Biochemist: The target is YafO, an mRNA interferase from Gammaproteobacteria. Where does the nanobody sit on it?

Structural biologist: On a mostly helical surface that brings together stretches near both ends of the chain, with strands alongside. All the structures and binding effects we discuss are computed, not measured.

Biochemist: The target sequence is: MEVKVFTSSLIRDTMPDSELANLVSEFREYKKSGNAPLLFGRDASYNRPDAVLKADMHHIHLRGNEKWTLKIVQFRRLSNLHLIYCRGFMNPNAYLLIAVIDRAHERARNINFMLDMAEIAENFRSKV

The starting nanobody is: EVQLVESGGGVVQPGGSLRLSCAASGFPFGSIIMSWVRQAPGKGPEWVSSILGSSGTTLYADSVKGRFTISRDNSKNTLYLQMNSLRPEDTALYYCAKENFDPTFKSDYSSQGTLVTVSS

Backbone model:
């Protein structure tokens, strides 16, 4: 099954090219196989506000400085460094990587920031 | 058809100021992330600044923070870059870009840019 991974201008502009290329490769394989690599922890949807939920926004906890191993179940791998992403609307095998954010639980409480991320997601989902 | 037309470049002394404009058409400007990117002679493209859609949140490369200000006027479909305290290393072709999700770069942003030369 083919998995298509797109990137926002935000993630491309704020992340070094080599790090982004690796993130894209790991994400594509993860969605293709269902097997989380060491880099990826908990993968969950955002539940609030409603605009974010309706935009199909999700986040993956990235390992960063965490010390989890592959023996820790993915759901228990938690961090404050998150990859924000969404799926395509018409193409369920297409994904958009929106941003990698630090201090993620604090930033998720910032409604304007989250609405900005949802707007990016909806712009993608209106076309894909 | 998406069109992006830059203007406002020129030759200026170090420490000077310029204001760049980008007139946009062919897409819903007010909800789209807009960016300034520059390319110095013999170098690859360098991101300068972005402004998010509805909220107008701004982001800057470290090299321009405190000196450059990105803004937009959604009623005129126009993006701006106010450049102050210009340095010789700011010399580059500046162009605006709209959000592009296609990794093959077959997006709708096609422009000639506007040249900024900072020299004494």
């Amino acid at each position: 099954m083919e998995v298509k991974v797109f990137t926002s201008s935000l993630i491309r502009d704020t992340m070094p090219d080599s790090e982004l290329a690796n993130l894209v490769s790991e994400f594509r394989e993860y969605k293709k196989s269902g097997n989380a690599p060491l880099l990826f922890g908990r993968d969950a949807s955002y539940n609030r506000p409603d605009a974010v939920l309706k935009a199909d926004m999700h986040h993956i906890h990235l390992r960063g400085n965490e010390k989890w191993t592959l023996k820790i179940v993915q759901f228990r791998r938690l961090s404050n460094l998150h990859l924000i992403y969404c799926r395509g609307f018409m193409n369920p095998n297409a994904y958009l990587l929106i941003a990698v954010i630090d201090r993620a639980h604090e930033r998720a409480r910032n409604i304007n920031f989250m609405l900005d991320m949802a707007e990016i997601a909806e712009n993608f989902r209106s076309k894909v | 058809e998406v069109q992006l037309v830059e203007s406002g470049g020129g030759v200026v002394q170090p420490g000077g100021s310029l204001r760049l404009s980008c007139a946009a058409s062919g897409f819903p400007f007010g909800s789209i992330i807009m960016s300034w990117v520059r390319q110095a002679p013999g170098k690859g493209p360098e991101w300068v600044s972005s402004i998010l859609g509805s909220s107008g949140t701004t982001l800057y490369a470290d090299s321009v923070k405190g000196r450059f200000t990105i803004s937009r006027d959604n009623s005129k479909n126009t993006l701006y870059l106010q450049m102050n305290s210009l340095r010789p290393e700011d010399t580059a072709l500046y162009y605006c870009a709209k959000e592009n999700f296609d990794p093959t770069f077959k997006s709708d942003y096609s422009s000639q840019g506007t040249l900024v030369t900072v020299s004494s």

Numbering runs sequentially along each chain, with no antibody scheme, and mutations are always in the nanobody. Its S31 backbone hydrogen-bonds to target N123, and its L52 rests against target D116. Does S31->G with L52->G reduce binding?

Structural biologist: Yes, predicted binding falls sharply, and no reliable pose emerges. Two glycines may cost both packing and loop rigidity. The start remains our working design, the best so far.

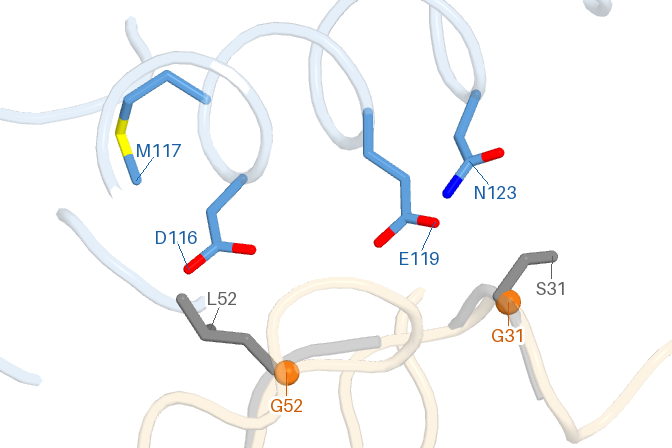
S31->G and L52->G overlaid on the earlier pose near target D116, M117, E119 and N123, with old side chains gray, new ones orange and target residues blue. In every panel, a dashed line is a polar contact in that particular model; the text counts only contacts that most of the models share.

Biochemist: Nanobody S50 hydrogen-bonds to target D13. Is S50->A, paired with S31->Y beside target N123, bad news for binding?

Structural biologist: Yes, very bad news in the prediction, which cannot place the nanobody with confidence. Alanine lacks the bonding hydroxyl and tyrosine may be too bulky, so either could be responsible.

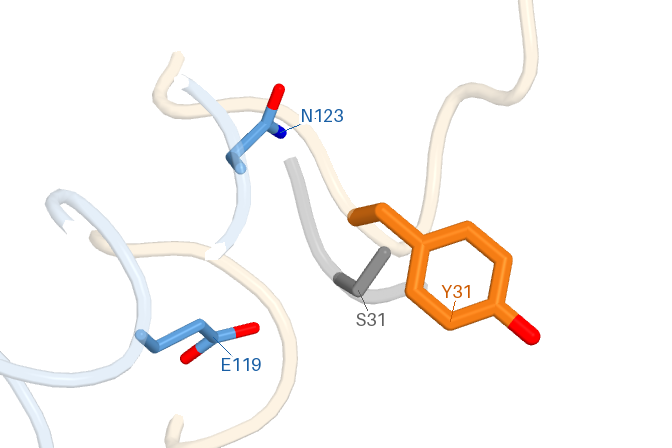
S31->Y beside target E119 and N123.

Biochemist: Nanobody F101 lies against target F6, S8, L96, I120, N123 and F124. Is F101->W a neutral change?

Structural biologist: No, it is predicted to help, and it joins the working design. Tryptophan keeps target F6, L96 and F124 and reaches K127 and V128. The pose shifts, costing hydrogen bonds to target E119 and N123 but adding one to D116. This largely hydrophobic patch seems to accommodate a broader ring.

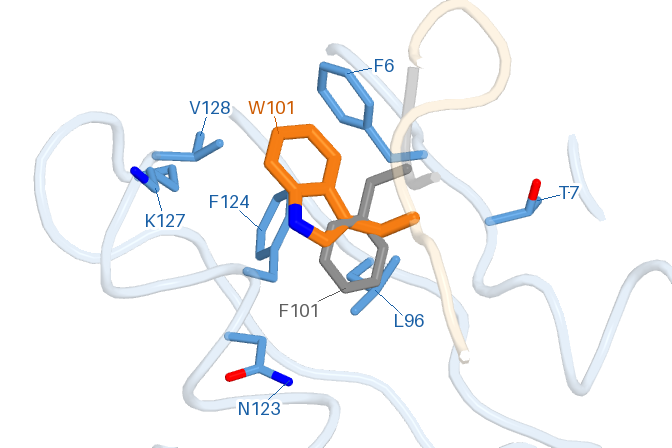
F101->W among target F6, L96, F124, K127 and V128.

Biochemist: Nanobody S55 now touches target N112 and F113 and hydrogen-bonds to D116. Judge S55->Q together with the reversal W101->F: does binding drop?

Structural biologist: No, predicted binding climbs, and both mutations carry forward. Q55 lies along target N112, L115 and D116, keeping a backbone bond to D116. The pose shifts again, restoring backbone bonds to target E119 and N123. Only Q55 now differs from the start, so it accounts for the net gain, probably by covering more of the helix.

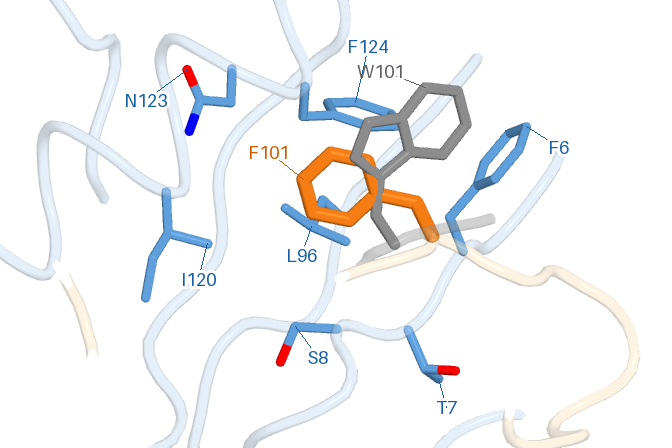
W101->F among target S8, L96, I120, N123 and F124.

Biochemist: Nanobody T57 hydrogen-bonds to target D116, E99 bonds to target S9, and P103 has no stable partner. Does a variant with T57->N, E99->S and P103->W retain less affinity than the working design?

Structural biologist: Yes, far less, as modelled. In a shifted pose, W103 reaches target F6, F124, K127 and V128, but N57 loses the side-chain bond to target D116 and S99 only grazes target S9. The added packing apparently cannot replace those polar anchors.

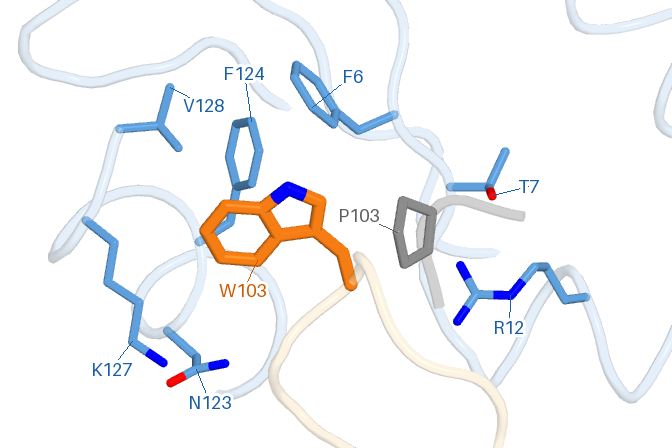
P103->W near target F6, R12, F124, K127 and V128, with the old nanobody overlaid on the new pose.

Biochemist: Nanobody S31 contacts target E119 and N123, while I32 just brushes that asparagine. Before I order S31->D with I32->L, does the pair hurt binding?

Structural biologist: Yes, predicted binding suffers badly. D31 loses the backbone bond to target N123, and L32 stays marginal. Repulsion between aspartate and target E119 is plausible, though the leucine may contribute.

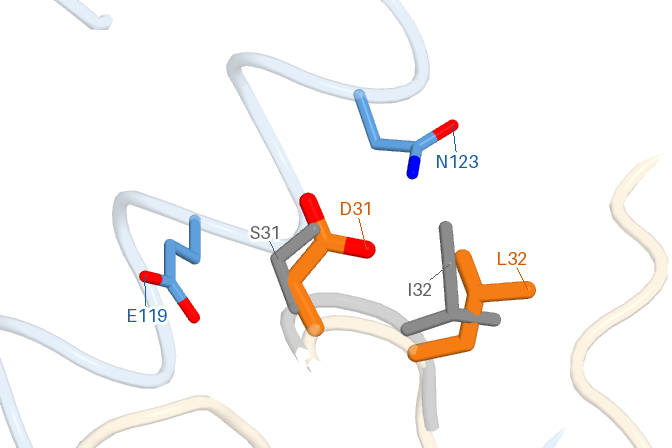
S31->D and I32->L beside target E119 and N123.

Biochemist: Nanobody I32 has only that light touch, and F105 has no consistent contact. Does I32->N with F105->P reduce binding?

Structural biologist: No, computed binding holds about level. N32 still skims target N123 and P105 finds no lasting partner, so there is probably little to lose or gain. The working design stays.

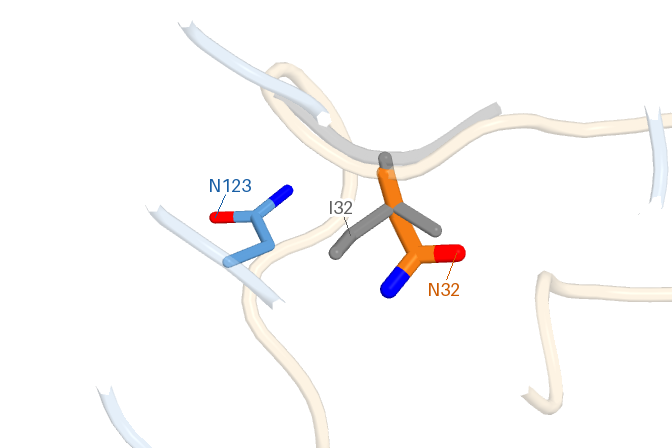
I32->N beside target N123.

Biochemist: Nanobody G53 makes only glancing contact with target D116 and E119. Is G53->A bad news?

Structural biologist: Yes, predicted binding is far weaker, with no dependable pose. Such faint contacts don't explain it. Perhaps the loop needs a backbone shape that favors glycine, or has no room for a methyl group.

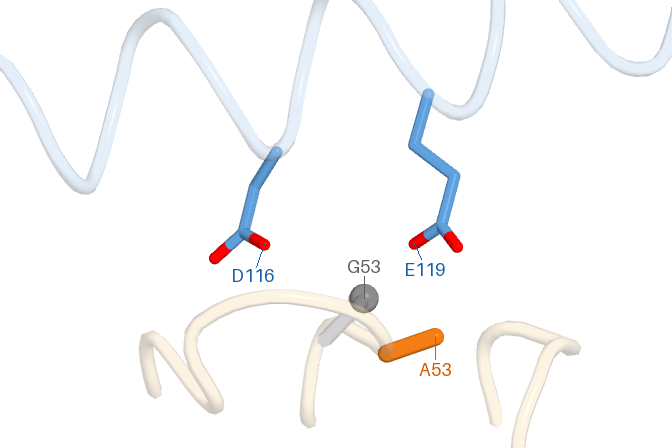
G53->A near target D116 and E119.

Biochemist: The nanobody's N100 backbone bonds to target R12, its D102 grazes target F6, T7 and R12, and its F105 has no settled contact. Are N100->G, D102->L and F105->V neutral together?

Structural biologist: No, they are predicted to be strongly detrimental. G100 and L102 gain backbone bonds to target S9 and T7 respectively, and V105 meets target L20 and A21. However, nanobody E99 loses its packing against target S8 and S9, and S31 its bond to target N123. The loop may be rearranging at the expense of more useful contacts.

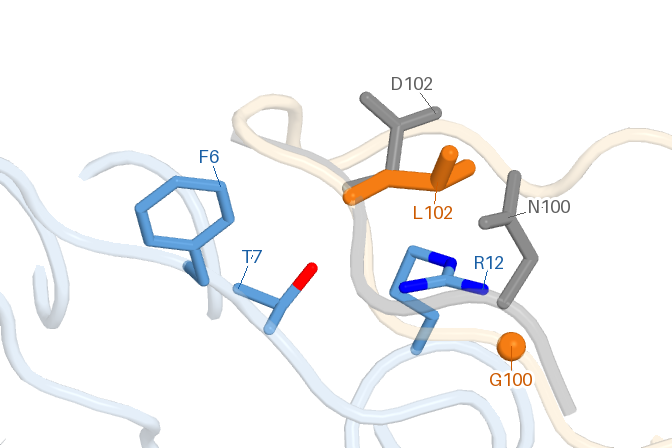
D102->L and N100->G near target F6, T7 and R12.

Biochemist: Nanobody S35 scarcely reaches target D13, and G53 sits lightly by target D116 and E119. Judge S35->H with G53->M: does binding drop?

Structural biologist: Yes, it drops steeply in the prediction, leaving no trustworthy pose. Since even alanine is poorly tolerated at 53, methionine could suffice, and histidine's share is unknown.

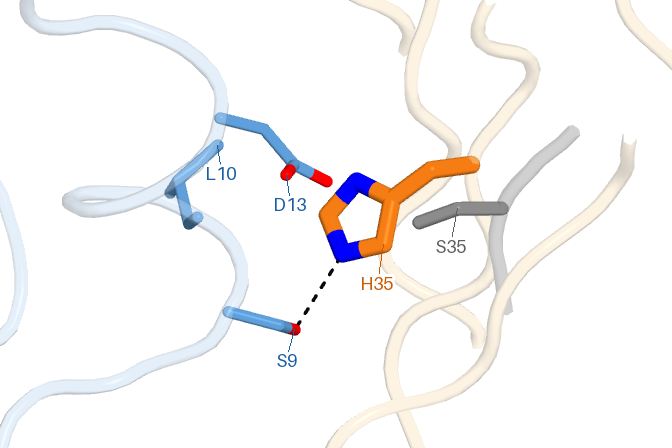
S35->H near target S9, L10 and D13.

Biochemist: Nanobody L59 leans on target L10, N100 has its backbone bond to target R12, and D102 hovers by target T7. Does a variant with L59->I, N100->T and D102->S retain less affinity?

Structural biologist: No, it is predicted to hold more, and becomes the working design. I59 and T100 make only faint contacts, but S102 pairs backbone to backbone with target T7, and nanobody E99 gains a salt bridge to target R12. Removing a nearby negative charge may help E99 engage, though no mutation can be credited individually.

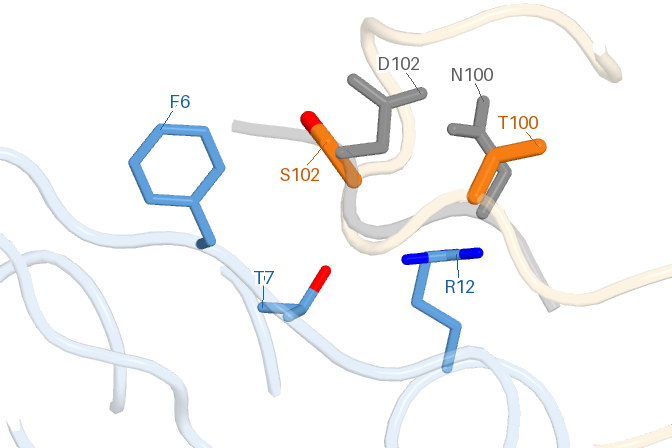
D102->S and N100->T near target F6, T7 and R12.

Biochemist: Nanobody Q55 spans target N112, L115 and D116. Before Q55->G goes on the order sheet, does it hurt binding?

Structural biologist: Yes, modelled binding suffers greatly, and the pose becomes uncertain. Glycine removes the side chain lying along the helix and may also loosen the loop around target D116.

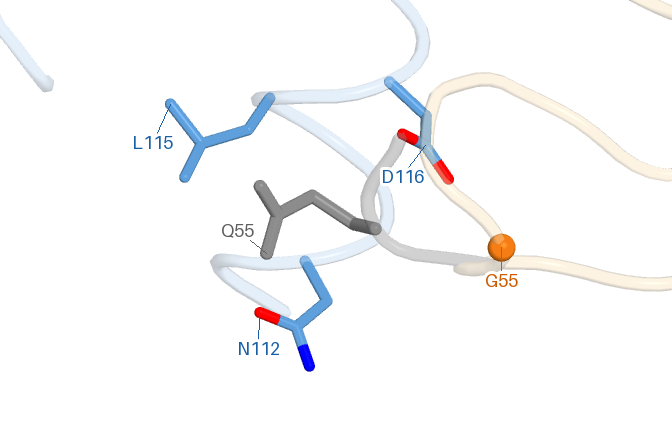
Q55->G overlaid on the earlier pose beside target N112, L115 and D116.

Biochemist: Nanobody I32 now rests against target N123, while E99 engages target S8, S9 and R12. Does I32->L with E99->T reduce binding?

Structural biologist: Yes, the predicted loss is large, with no convincing pose. Threonine lacks glutamate's reach and charge, which probably costs the hydrogen bonds and salt bridge. Still, I32->L also appears in the earlier loss with S31->D, so it remains a suspect.

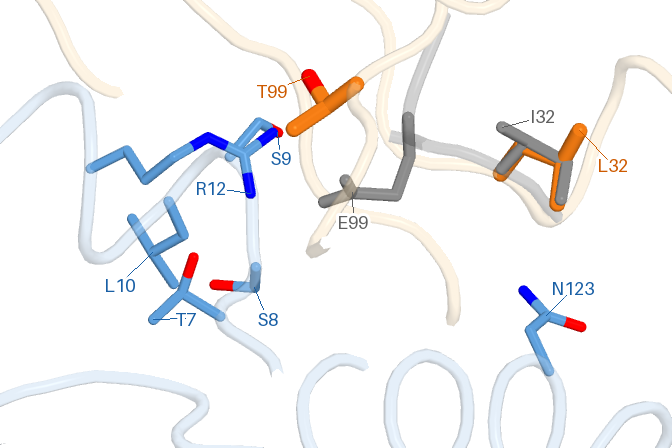
E99->T and I32->L overlaid on the earlier pose near target S8, S9, R12 and N123.

Biochemist: Nanobody L52 sits against target L10. Is L52->W bad news for binding?

Structural biologist: Yes, predicted binding weakens. Tryptophan keeps target L10, adds D116, M117 and I120, and hydrogen-bonds to the D116 backbone. Meanwhile nanobody S31 loses target E119 and N123, and Q55 loses target L115. The big ring seems to gain its contacts by displacing others.

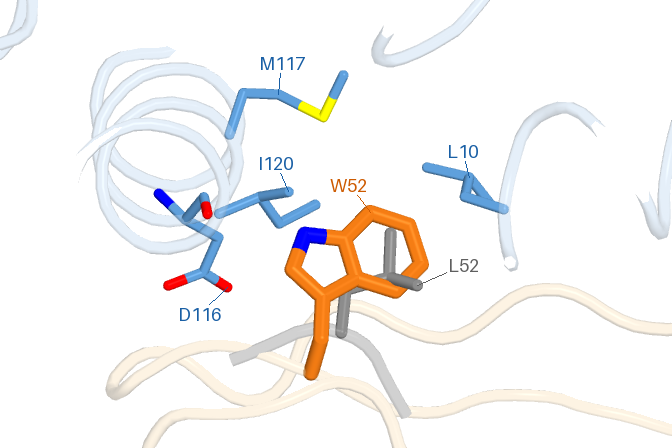
L52->W among target L10, D116, M117 and I120.

Biochemist: Nanobody S102 shares a backbone hydrogen bond with target T7. Is S102->E neutral?

Structural biologist: Yes, essentially neutral as computed, so it isn't adopted. Glutamate keeps that bond and adds a salt bridge to target R12. The cost of taking charged groups out of water may cancel the benefit.

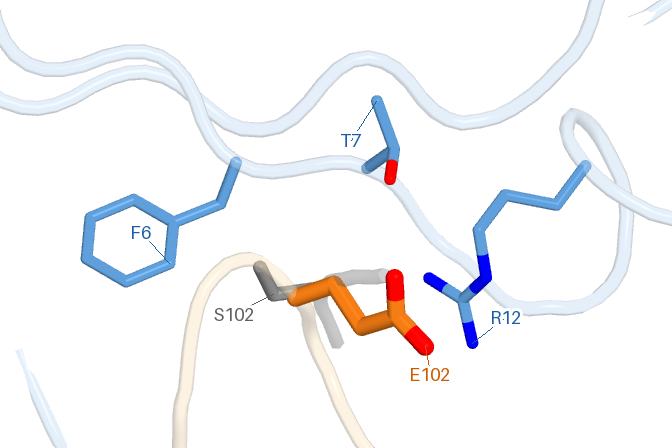
S102->E near target F6, T7 and R12.

Biochemist: Nanobody S31 contacts target E119 and N123, S50 now only brushes target D13, and S54 hydrogen-bonds to target D116 and E119. Judge S31->R, S50->N and S54->D together: does binding drop?

Structural biologist: Yes, predicted binding drops heavily. R31 and N50 make only slight contacts. D54 keeps just a backbone bond to target E119 and brings a negative charge close to it. That repulsion is a likely contributor, though it isn't isolated.

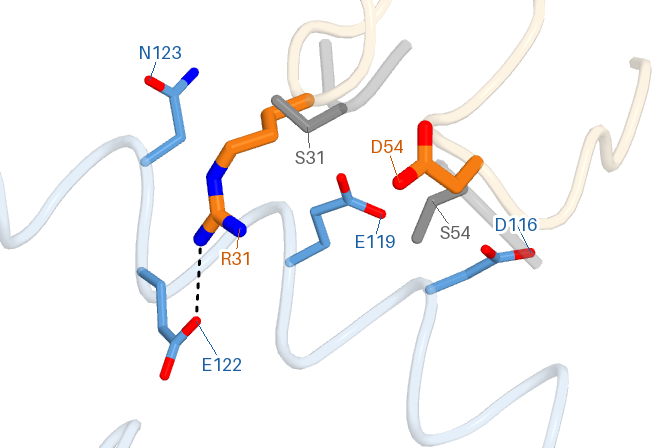
S31->R and S54->D near target D116, E119, E122 and N123.

Biochemist: The nanobody's G56 backbone bonds to target D116. Does G56->Y, with S31->R again beside target E119 and N123, leave less affinity than the working design has?

Structural biologist: Yes, less by prediction. R31 forms salt bridges with target E119 and E122, but nanobody Y56 and S54 both lose their backbone bonds to target D116. Disturbing that loop probably outweighs the new charge pairing.

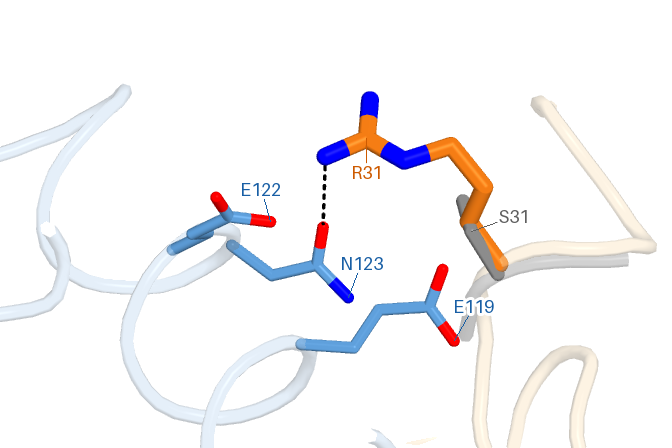
S31->R beside target E119, E122 and N123.

Biochemist: Nanobody S50 skims target D13, S102 bonds to target T7, and P103 grazes target T7 and R12. Before I order S50->K, S102->L and P103->L together, do they hurt binding?

Structural biologist: No, they are predicted to be about neutral, and aren't carried forward. K50 bonds to target S9 and forms a salt bridge with target D13, L102 keeps the backbone bond, and L103 meets target K4 and F6. The extra contacts don't explain the level result, though burying a lysine may carry a cost.

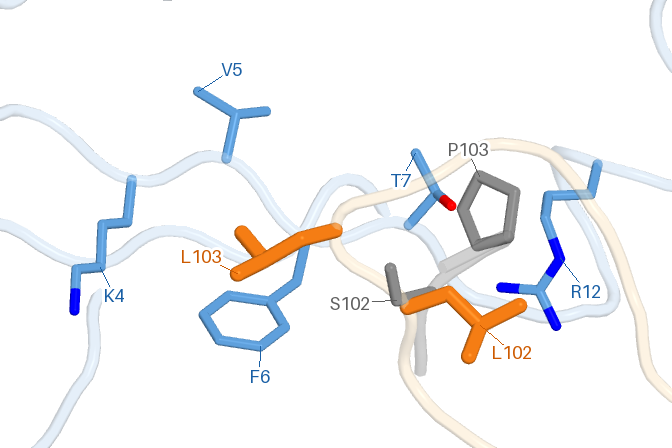
S102->L and P103->L near target K4, F6, T7 and R12.

Biochemist: Which design ranks best overall?

Structural biologist: The one carrying S55->Q, L59->I, N100->T and D102->S. It has a confidently modelled interface and is predicted to bind far better than the start.

Its sequence is: EVQLVESGGGVVQPGGSLRLSCAASGFPFGSIIMSWVRQAPGKGPEWVSSILGSQGTTIYADSVKGRFTISRDNSKNTLYLQMNSLRPEDTALYYCAKETFSPTFKSDYSSQGTLVTVSS

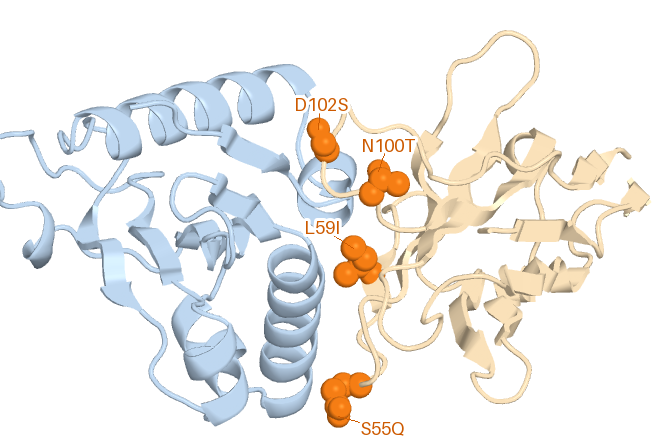
The whole final complex, with the target pale blue, the nanobody pale orange and side chains that differ from the start as orange spheres.

Biochemist: So what does this target want from a binder?

Structural biologist: The predictions favor three anchors. First, nanobody residues 54 to 57 offer hydrogen bonds to target D116 and E119, through backbone groups and the hydroxyls of S54 and T57, while a long, neutral glutamine at 55 covers the helix. Second, an aromatic ring at nanobody 101, phenylalanine or tryptophan, occupies the patch around target L96 and F124. Third, a glutamate at nanobody 99 reaches target S9 and R12, supported by a backbone bond from position 102 to target T7 that several side chains allow.

Around these, the predictions favor keeping nanobody S31 against target N123, I33 against target I120, and W47 against target D13. They disfavor enlarging nanobody G53, putting tryptophan at 52 or stripping 55 to glycine. Less certainly, since the mutations come in combinations, they disfavor shortening 99, adding bulk at 56, or placing acids at 31 or 54 near target E119. Preserving the anchors appears to matter more than adding contacts.